# Side-chain changes in a nanobody against an ASCH domain-containing protein

The site on this ASCH domain-containing protein poses a problem of mixed chemistry. A helix and its neighboring loops place aromatic rings close to acidic and basic side chains. A binder has to cover the nonpolar surface without stranding the polar groups around it.

Target sequence: MGFQTEFNSVCKFKNDQELYELFEYGRGKMVKEGFRVFPTGQKVIAYTPDNVAVAIVRIVGCIAEINFQGEEVTEVEMEFIRKLNEEESRIQTKLAFEMFFGEQKV

Starting nanobody (VHH), 116 residues: QVQLQESGGGLVQAGGSLRLSCAASGNTSSINTMGWYRQAPGKEREFVAGINSAWIDYADSVKGRFTISRDNAKNTVYLQMNSLKPEDTAVYYCAANPGDDFDAYWGQGTQVTVSS

The predicted pose of the binder on its target:
């Protein structure tokens, strides 16, 4: 039996430090619980932990692994492309909330 | 992992008010965003209001009449509904979003009926 894998098409940061590093260095990393697949090579919207759309980033790679403690994790690396302006952020935040928050996952 | 329980629904005359509550329990430390959706008979579920530490938003159809608020200490979100109209009649659902994903937990819903 294979591992369960979830496809992800956005970058939602876990905390403000990950986001700060993205903006400060032009590249970022995040660690997600579970095995996940991100669209390597494609641009996606990046979100704060509070679900605010803030930037366009490009997924540069993702690595699903089992750590020493047996926990399934996925490390995702992305490249900063540009910040969203205030209007883009407001609209995208609202749309993402309506599109994703309202969807029930099984 | 997270359970949501709505309360406060009922029957009310047009122009009246109701206050909905939604309490989250279980592993609530990961919840960032909470909100309300509603579904009228024969219609698709629609967004009503959402709240987190960074923003509050409302559907255009309820702006100025509904107010969402949150008691972080109780992991409870409220929807104060004023100036109710018959078209507000629906089952109202509470939803909660964990911090590292856009997945949502849903409550069972509470019926709101506005009579003319």
């Amino acid at each position: 039996m294979g591992f369960q894998t979830e496809f992800n098409s956005v970058c939602k940061f876990k905390n403000d430090q990950e986001l700060y590093e993205l903006f400060e260095y032009g590249r970022g990393k995040m660690v997600k619980e579970g095995f996940r697949v991100f669209p390597t090579g494609q641009k996606v919207i990046a979100y704060t932990p509070d679900n605010v759309a803030v930037a366009i980033v490009r997924i540069v790679g993702c690595i699903a692994e089992i750590n020493f403690q047996g926990e399934e994790v996925t490390e995702v690396e992305m490249e900063f492309i540009r910040k969203l302006n205030e209007e883009e952020s407001r609209i995208q935040t609202k749309l993402a909330f309506e599109m994703f928050f309202g969807e029930q996952k099984v | 992992q997270v359970q949501l329980q709505e309360s406060g629904g009922g029957l009310v005359q047009a122009g009246g008010s109701l206050r909905l509550s939604c309490a989250a329990s279980g592993n609530t430390s990961s919840i960032n965003t909470m909100g309300w959706y509603r579904q009228a008979p024969g219609k698709e579920r629609e967004f009503v209001a959402g709240i987190n530490s960074a923003w509050i938003d409302y559907a255009d159809s309820v702006k100025g009449r509904f107010t969402i608020s949150r008691d972080n200490a109780k992991n409870t979100v409220y929807l104060q509904m004023n100036s109710l109209k018959p078209e507000d009649t629906a089952v109202y659902y509470c939803a909660a979003n964990p911090g590292d994903d856009f997945d949502a937990y849903w409550g069972q819903g509470t019926q709101v009926t506005v009579s003319s």

All structures and binding outcomes here are computed, and none is measured. Numbering runs sequentially along each chain rather than following an antibody scheme. Each design mutates the best design so far, initially the starting nanobody, which has no reliably predicted position on the target.

## Design 1: N32->M and F102->V

The binder's N32 in CDR1 becomes a flexible, nonpolar methionine, and its F102 in CDR3 a smaller valine. Neither original residue has assignable contacts. Against the starting design, the pair is predicted to make a poorer binder and is dropped. The binding mode remains uncertain, so neither mutation can be singled out.

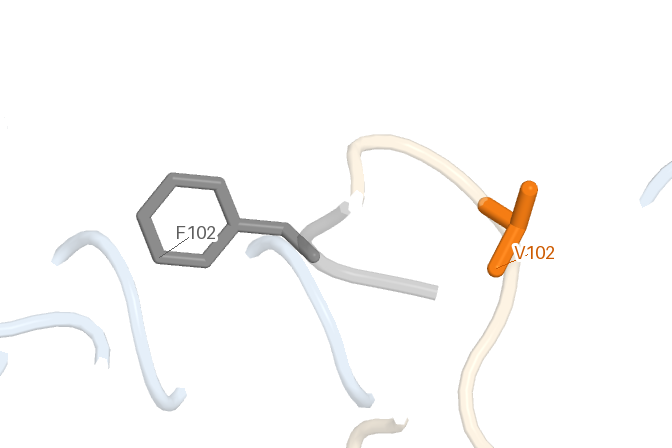
F102->V, with the old binder laid onto the new pose and no target residue near enough to draw; close-ups show old side chains in gray, new ones in orange and target residues in blue. Dashes in these pictures mark polar contacts in a single prediction; the discussion ignores those that don't recur across predictions.

## Design 2: N32->V and G99->M

These mutations add nonpolar side chains to the binder's CDR1 and CDR3, again at positions without known partners. The variant is annotated as lowering predicted affinity and is not kept. Replacing glycine restricts a loop's backbone, but with no dependable complex the cause stays open.

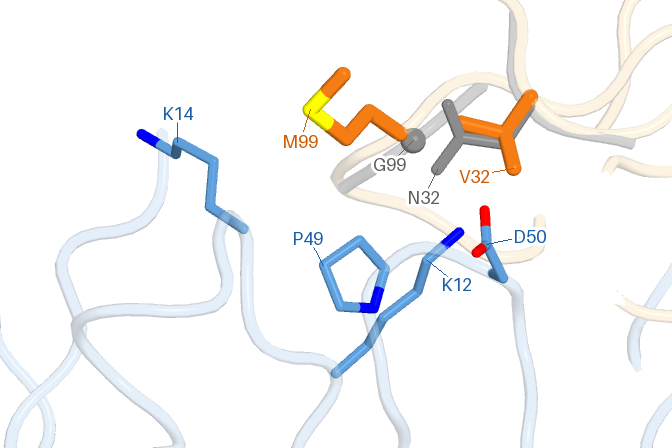
G99->M and N32->V, with target K12, K14, P49 and D50.

## Design 3: G35->D

The binder's G35, at the end of CDR1 and without established contacts, receives an acidic side chain. Per the model, this probably lowers affinity, and the starting design stands. The complex is still unresolved, leaving no contacts to explain the loss.

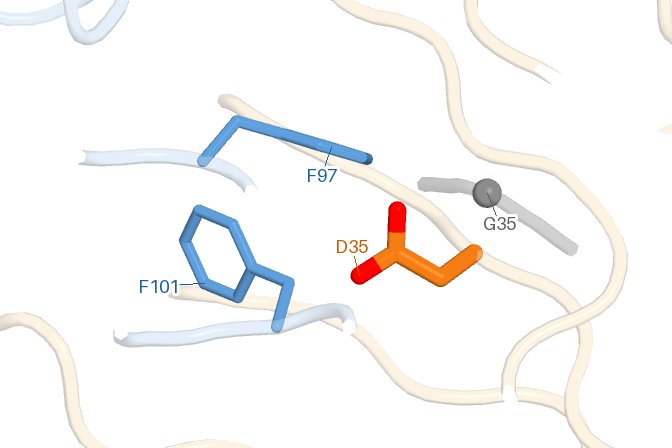
G35->D, with target F97 and F101.

## Design 4: W55->Y

In the binder's CDR2, W55, whose partners are also unknown, becomes a smaller aromatic residue with a hydroxyl. With W55->Y, the modelled complex seems more tightly bound, and this becomes the best design so far.

A credible binding mode now emerges. Binder Y55 lies against S89, R90 and T93 of the target helix and hydrogen-bonds to S89. Tyrosine plausibly suits this polar patch because it can both cover the surface and bond to it.

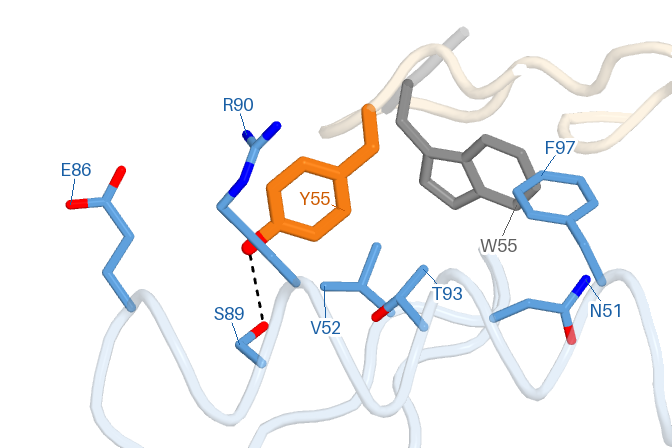
W55->Y, with target N51, V52, E86, S89, R90, T93 and F97.

## Design 5: N52->T

The binder's N52 in CDR2 hydrogen-bonds to the backbone of target D50 and touches target D50 and F97. The prediction for threonine reads as neutral for binding, and asparagine stays.

T52 loses the hydrogen bond and rests against target V52 and F97. Elsewhere, binder Y55 reaches target V52, the binder's Y58 backbone bonds to target K94, and binder F102 meets target A96, while contacts with target G102 and Q104 lapse. The gains and losses may cancel.

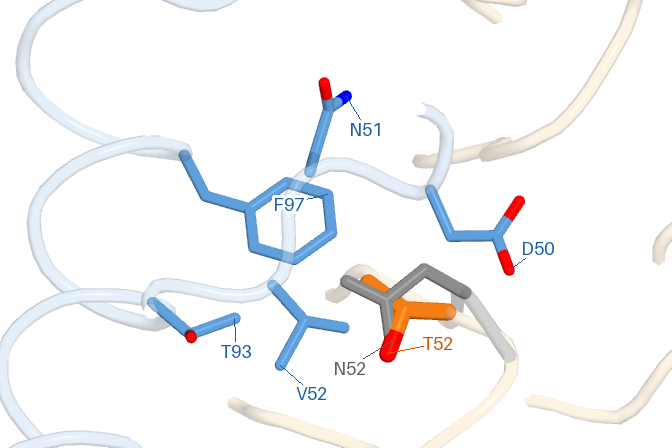
N52->T, with target D50, N51, V52, T93 and F97.

## Design 6: A54->R

The binder's A54 in CDR2 touches target V52. Where the long, basic arginine replaces it, predicted affinity climbs, and the mutation is carried forward.

R54 keeps that contact, and binder Y55, Y58 and F102 gain the same interactions as in design 5. Since those brought no net benefit there, they explain this result only in part. Positive charge may suit the nearby target E86, although no salt bridge appears in this structure.

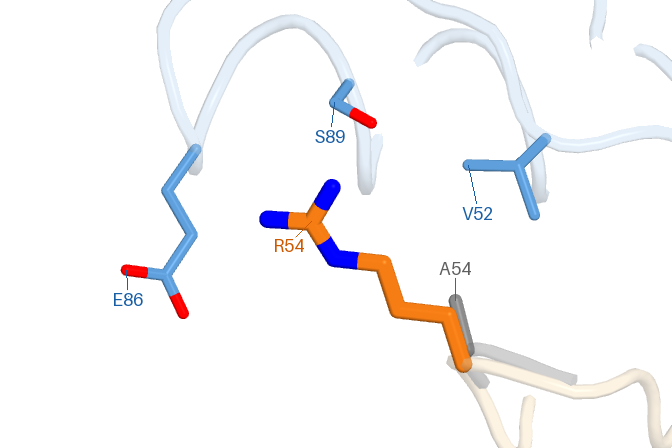
A54->R, with target V52, E86 and S89.

## Design 7: R54->H and D57->W

Both mutations lie in the binder's CDR2, where R54 touches target V52, and D57 forms a salt bridge with target R90 and rests against target K94. Against the best design so far, the pair is predicted to make a far poorer binder and is discarded.

H54 still meets target V52, while W57 gives up the salt bridge and covers target T93, K94 and F97. Binder N32 gains a hydrogen bond to the target's P49 backbone, but binder T33 and Y58 lose their bonds to target D50 and K94, and Y55 leaves target V52. The new rings may displace the loop, though their effects cannot be separated.

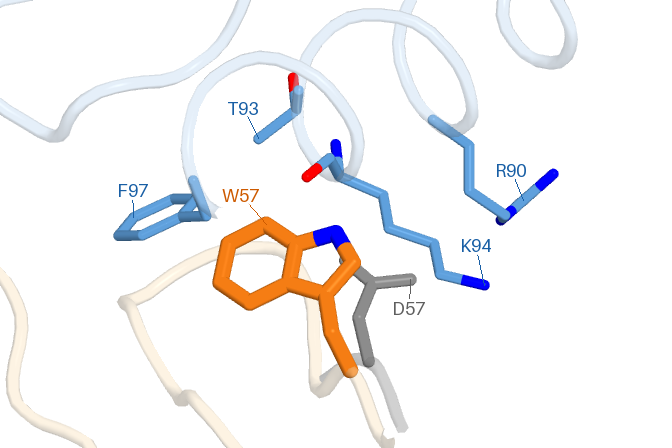
D57->W, with target R90, T93, K94 and F97.

## Design 8: Y55->I

The binder's Y55 contacts target V52, S89, R90 and T93 and hydrogen-bonds to S89. The isoleucine variant is annotated as lowering predicted affinity, so tyrosine stays.

I55 touches target T93, K94 and F97 instead, with no hydrogen bond. Target K94 loses both its bond to the binder's Y58 backbone and its salt bridge with binder D60. A purely nonpolar side chain apparently seats CDR2 less well on the helix.

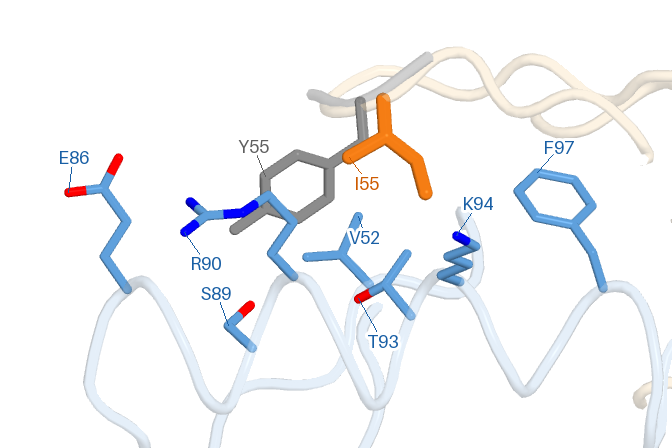
Y55->I, with target V52, E86, S89, R90, T93, K94 and F97.

## Design 9: T33->A

The binder's T33 in CDR1 hydrogen-bonds to target N51 and the D50 backbone, and touches target N51, F97 and F101. Per the model, alanine probably leaves affinity unaltered, and the best design so far is retained.

A33 still meets target N51 and F97 but cannot make threonine's side-chain hydrogen bonds. Binder N32 now touches target P49 and bonds to its backbone, which may compensate.

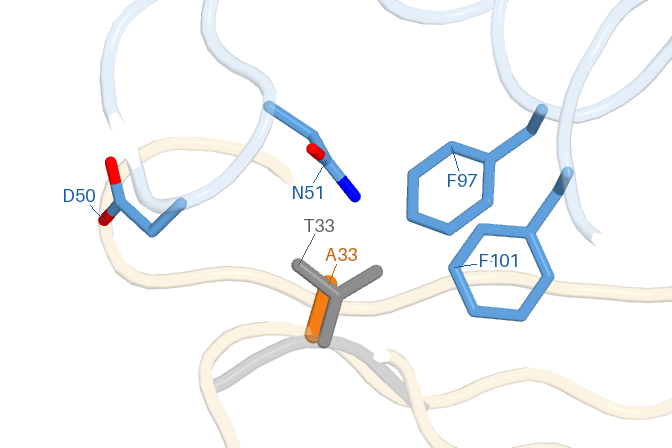
T33->A, with target D50, N51, F97 and F101.

## Design 10: Y55->W

Tryptophan returns to binder position 55, now beside R54, replacing the tyrosine that bonds to target S89 and touches target V52, R90 and T93. With Y55->W, the modelled complex seems much more loosely bound, and the mutation is dropped.

The binder can no longer be placed reliably. Aromatic character alone thus appears insufficient: the indole may be too large, and it lacks tyrosine's hydroxyl.

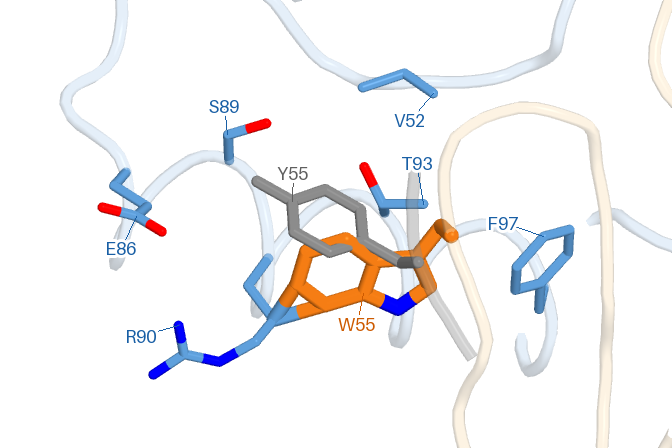
Y55->W, with target V52, E86, S89, R90, T93 and F97.

## Design 11: N97->Q

The binder's N97 in CDR3 hydrogen-bonds to target K12 and N51 and lies against target F101. Glutamine extends the same amide by a methylene. The prediction reads as a loss for binding, and asparagine stays.

Q97 keeps target N51 and F101 but loses K12. The binder's G99 backbone also releases target K12, and binder F102 leaves target A96. Asparagine's shorter reach probably helps hold CDR3 in place.

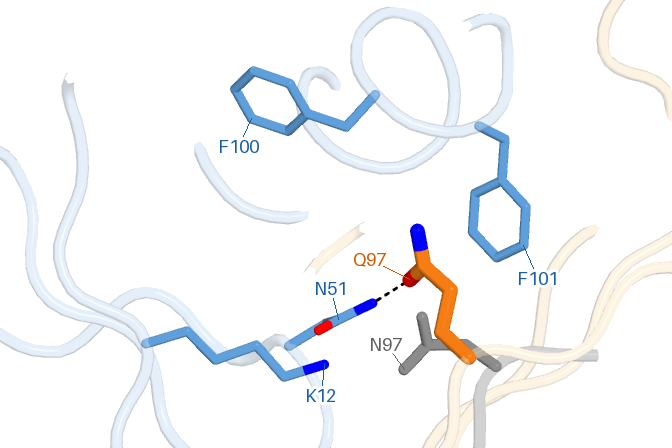
N97->Q, with target K12, N51, F100 and F101.

## Design 12: T33->A and D57->L

The binder's T33 bonds to target D50 and N51 and touches target F97 and F101, while its D57 pairs with target R90 and touches target K94. Where both mutations are made, predicted affinity climbs, giving a new best design so far.

L57 lies across target R90, T93, K94 and F97, and A33 touches only F97. Binder F47 gains contact with target K94 and N32 bonds to target P49, while F102 loses target V10. Because T33->A alone is neutral, leucine is the likely source of the gain. Covering the phenyl ring and the aliphatic stems of arginine and lysine seems worth more than the salt bridge. Tryptophan covers similar ground in design 7, so its bulk or the accompanying R54->H may account for the different outcome.

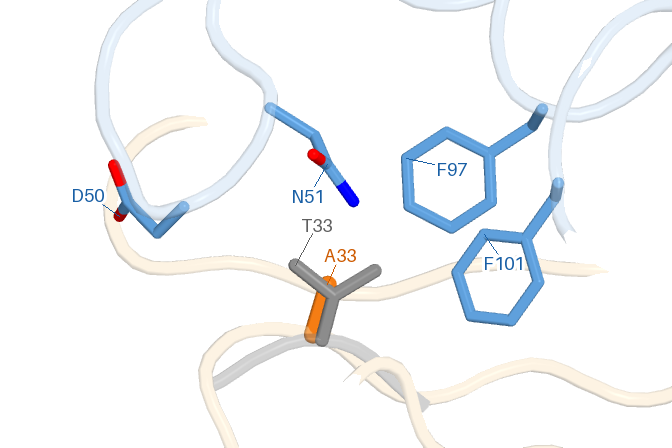
T33->A, with target D50, N51, F97 and F101.

## Design 13: P98->A

The binder's P98 in CDR3 has no persistent contact with the target. Against the best design so far, alanine is predicted to make a better binder and is carried forward.

A98 has no lasting contact either, while binder N32 stops touching target P49 and the binder's S53 backbone loses a bond to target D50. The contacts do not explain the gain. Removing proline's ring may let CDR3 settle more comfortably.

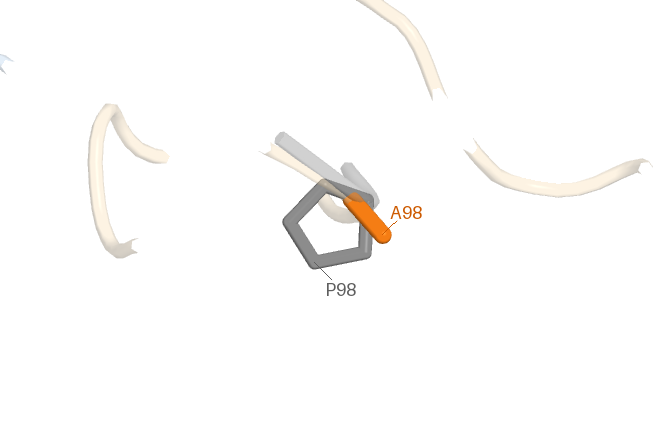
P98->A, with no target residue near enough to draw.

## Design 14: Y55->S

At this stage, the binder's Y55 hydrogen-bonds to target E86 and S89 and also touches target V52, R90 and T93. Serine keeps a hydroxyl without the ring. The variant is annotated as lowering predicted affinity and is set aside.

S55 only grazes target T93. Binder R54 switches its salt bridge from target E86 to D50, and binder L57 and F47 lose target R90 and K94, respectively. The ring probably both fills space and carries the hydroxyl to its partners.

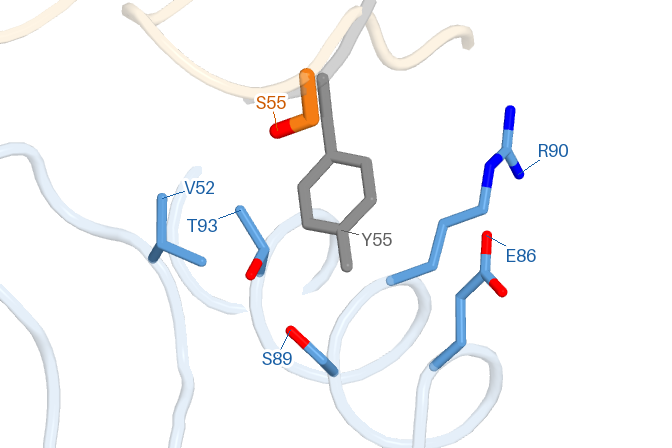
Y55->S, with target V52, E86, S89, R90 and T93.

## Design 15: Y55->V

A small, branched valine replaces the same binder tyrosine, which spans target V52 and the helix from E86 to T93. Per the model, this probably lowers affinity, and tyrosine stays.

V55 makes only glancing contact with target V52 and T93. Binder R54 again moves from target E86 to D50, and binder D103 loses its salt bridge with target K105. Valine appears to lack both the reach and the polarity this patch favors.

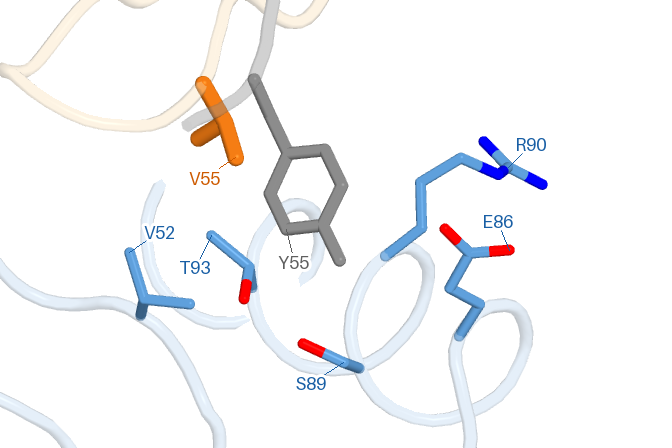
Y55->V, with target V52, E86, S89, R90 and T93.

## Design 16: R54->W and N97->Y

The binder's R54 touches target V52 and pairs with target E86, while its N97 bonds to target K12 and N51 and touches target F101. With both made aromatic, the modelled complex seems much more loosely bound, and the pair is dropped.

W54 rests on target V52 and V54, and Y97 on target F101 and G102, but the salt bridge and hydrogen bonds are gone. Binder Y55 also loses its bond to target E86, and binder A33 and F47 lose target F97 and K94, respectively. The added nonpolar contact apparently cannot repay these losses, though neither mutation is tested alone.

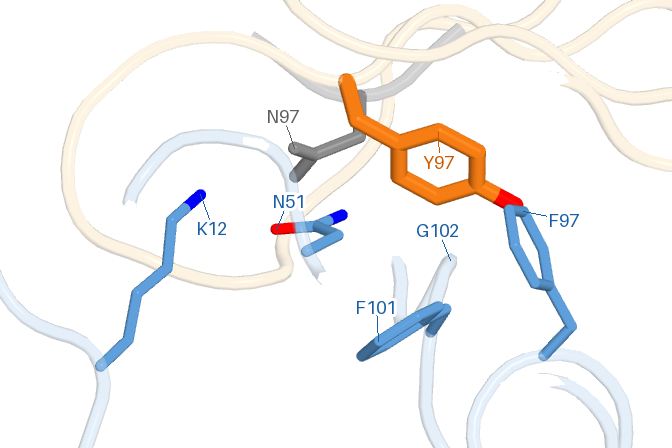
N97->Y, with target K12, N51, F97, F101 and G102.

## The resulting design

Design 13 is the best overall, carrying T33->A, A54->R, W55->Y, D57->L and P98->A. It is predicted to bind far better than the starting nanobody, with a confidently modelled interface.

Final sequence: QVQLQESGGGLVQAGGSLRLSCAASGNTSSINAMGWYRQAPGKEREFVAGINSRYILYADSVKGRFTISRDNAKNTVYLQMNSLKPEDTAVYYCAANAGDDFDAYWGQGTQVTVSS

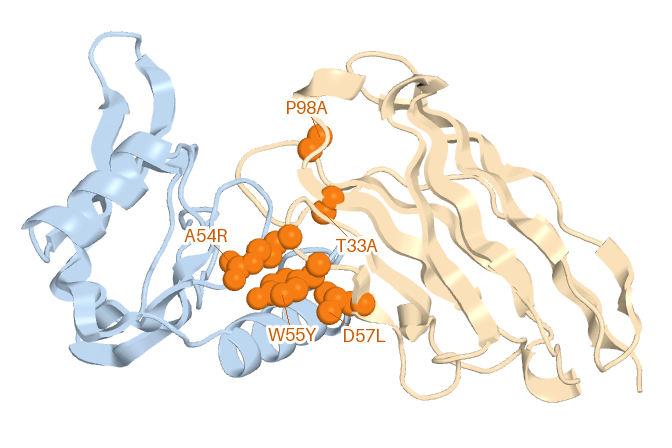
The whole final complex, with the target in pale blue, the binder in pale orange and the side chains that differ from the start as orange spheres.

## What the target wants from a binder

Along the target helix, the predictions favor a CDR2 that combines shape with well-placed polarity. Binder position 55 shows the clearest preference, for a tyrosine that lies on the helix and bonds to target E86 and S89. Arginine is favored at binder position 54, where it ultimately pairs with target E86. Leucine appears to suit position 57, over target R90, T93, K94 and F97.

Target F97 and F101 form the nonpolar center, met by binder A33, Y37, F47, A95 and A104. In CDR3, the predictions favor a short amide at binder position 97 for target K12 and N51, and alanine over proline at 98. Binder F102 nestles among target V10, Y47, A96 and F100. Binder D60, D101 and D103 supply acidic partners for target K94, R36 and K105, although these pairings are not tested directly.

Binder positions 33 and 52 tolerate the small replacements tried. The predictions disfavor tryptophan, isoleucine, serine or valine at 55, a longer amide at 97, and the paired mutations that put rings at 54 and at 57 or 97 in place of polar partners.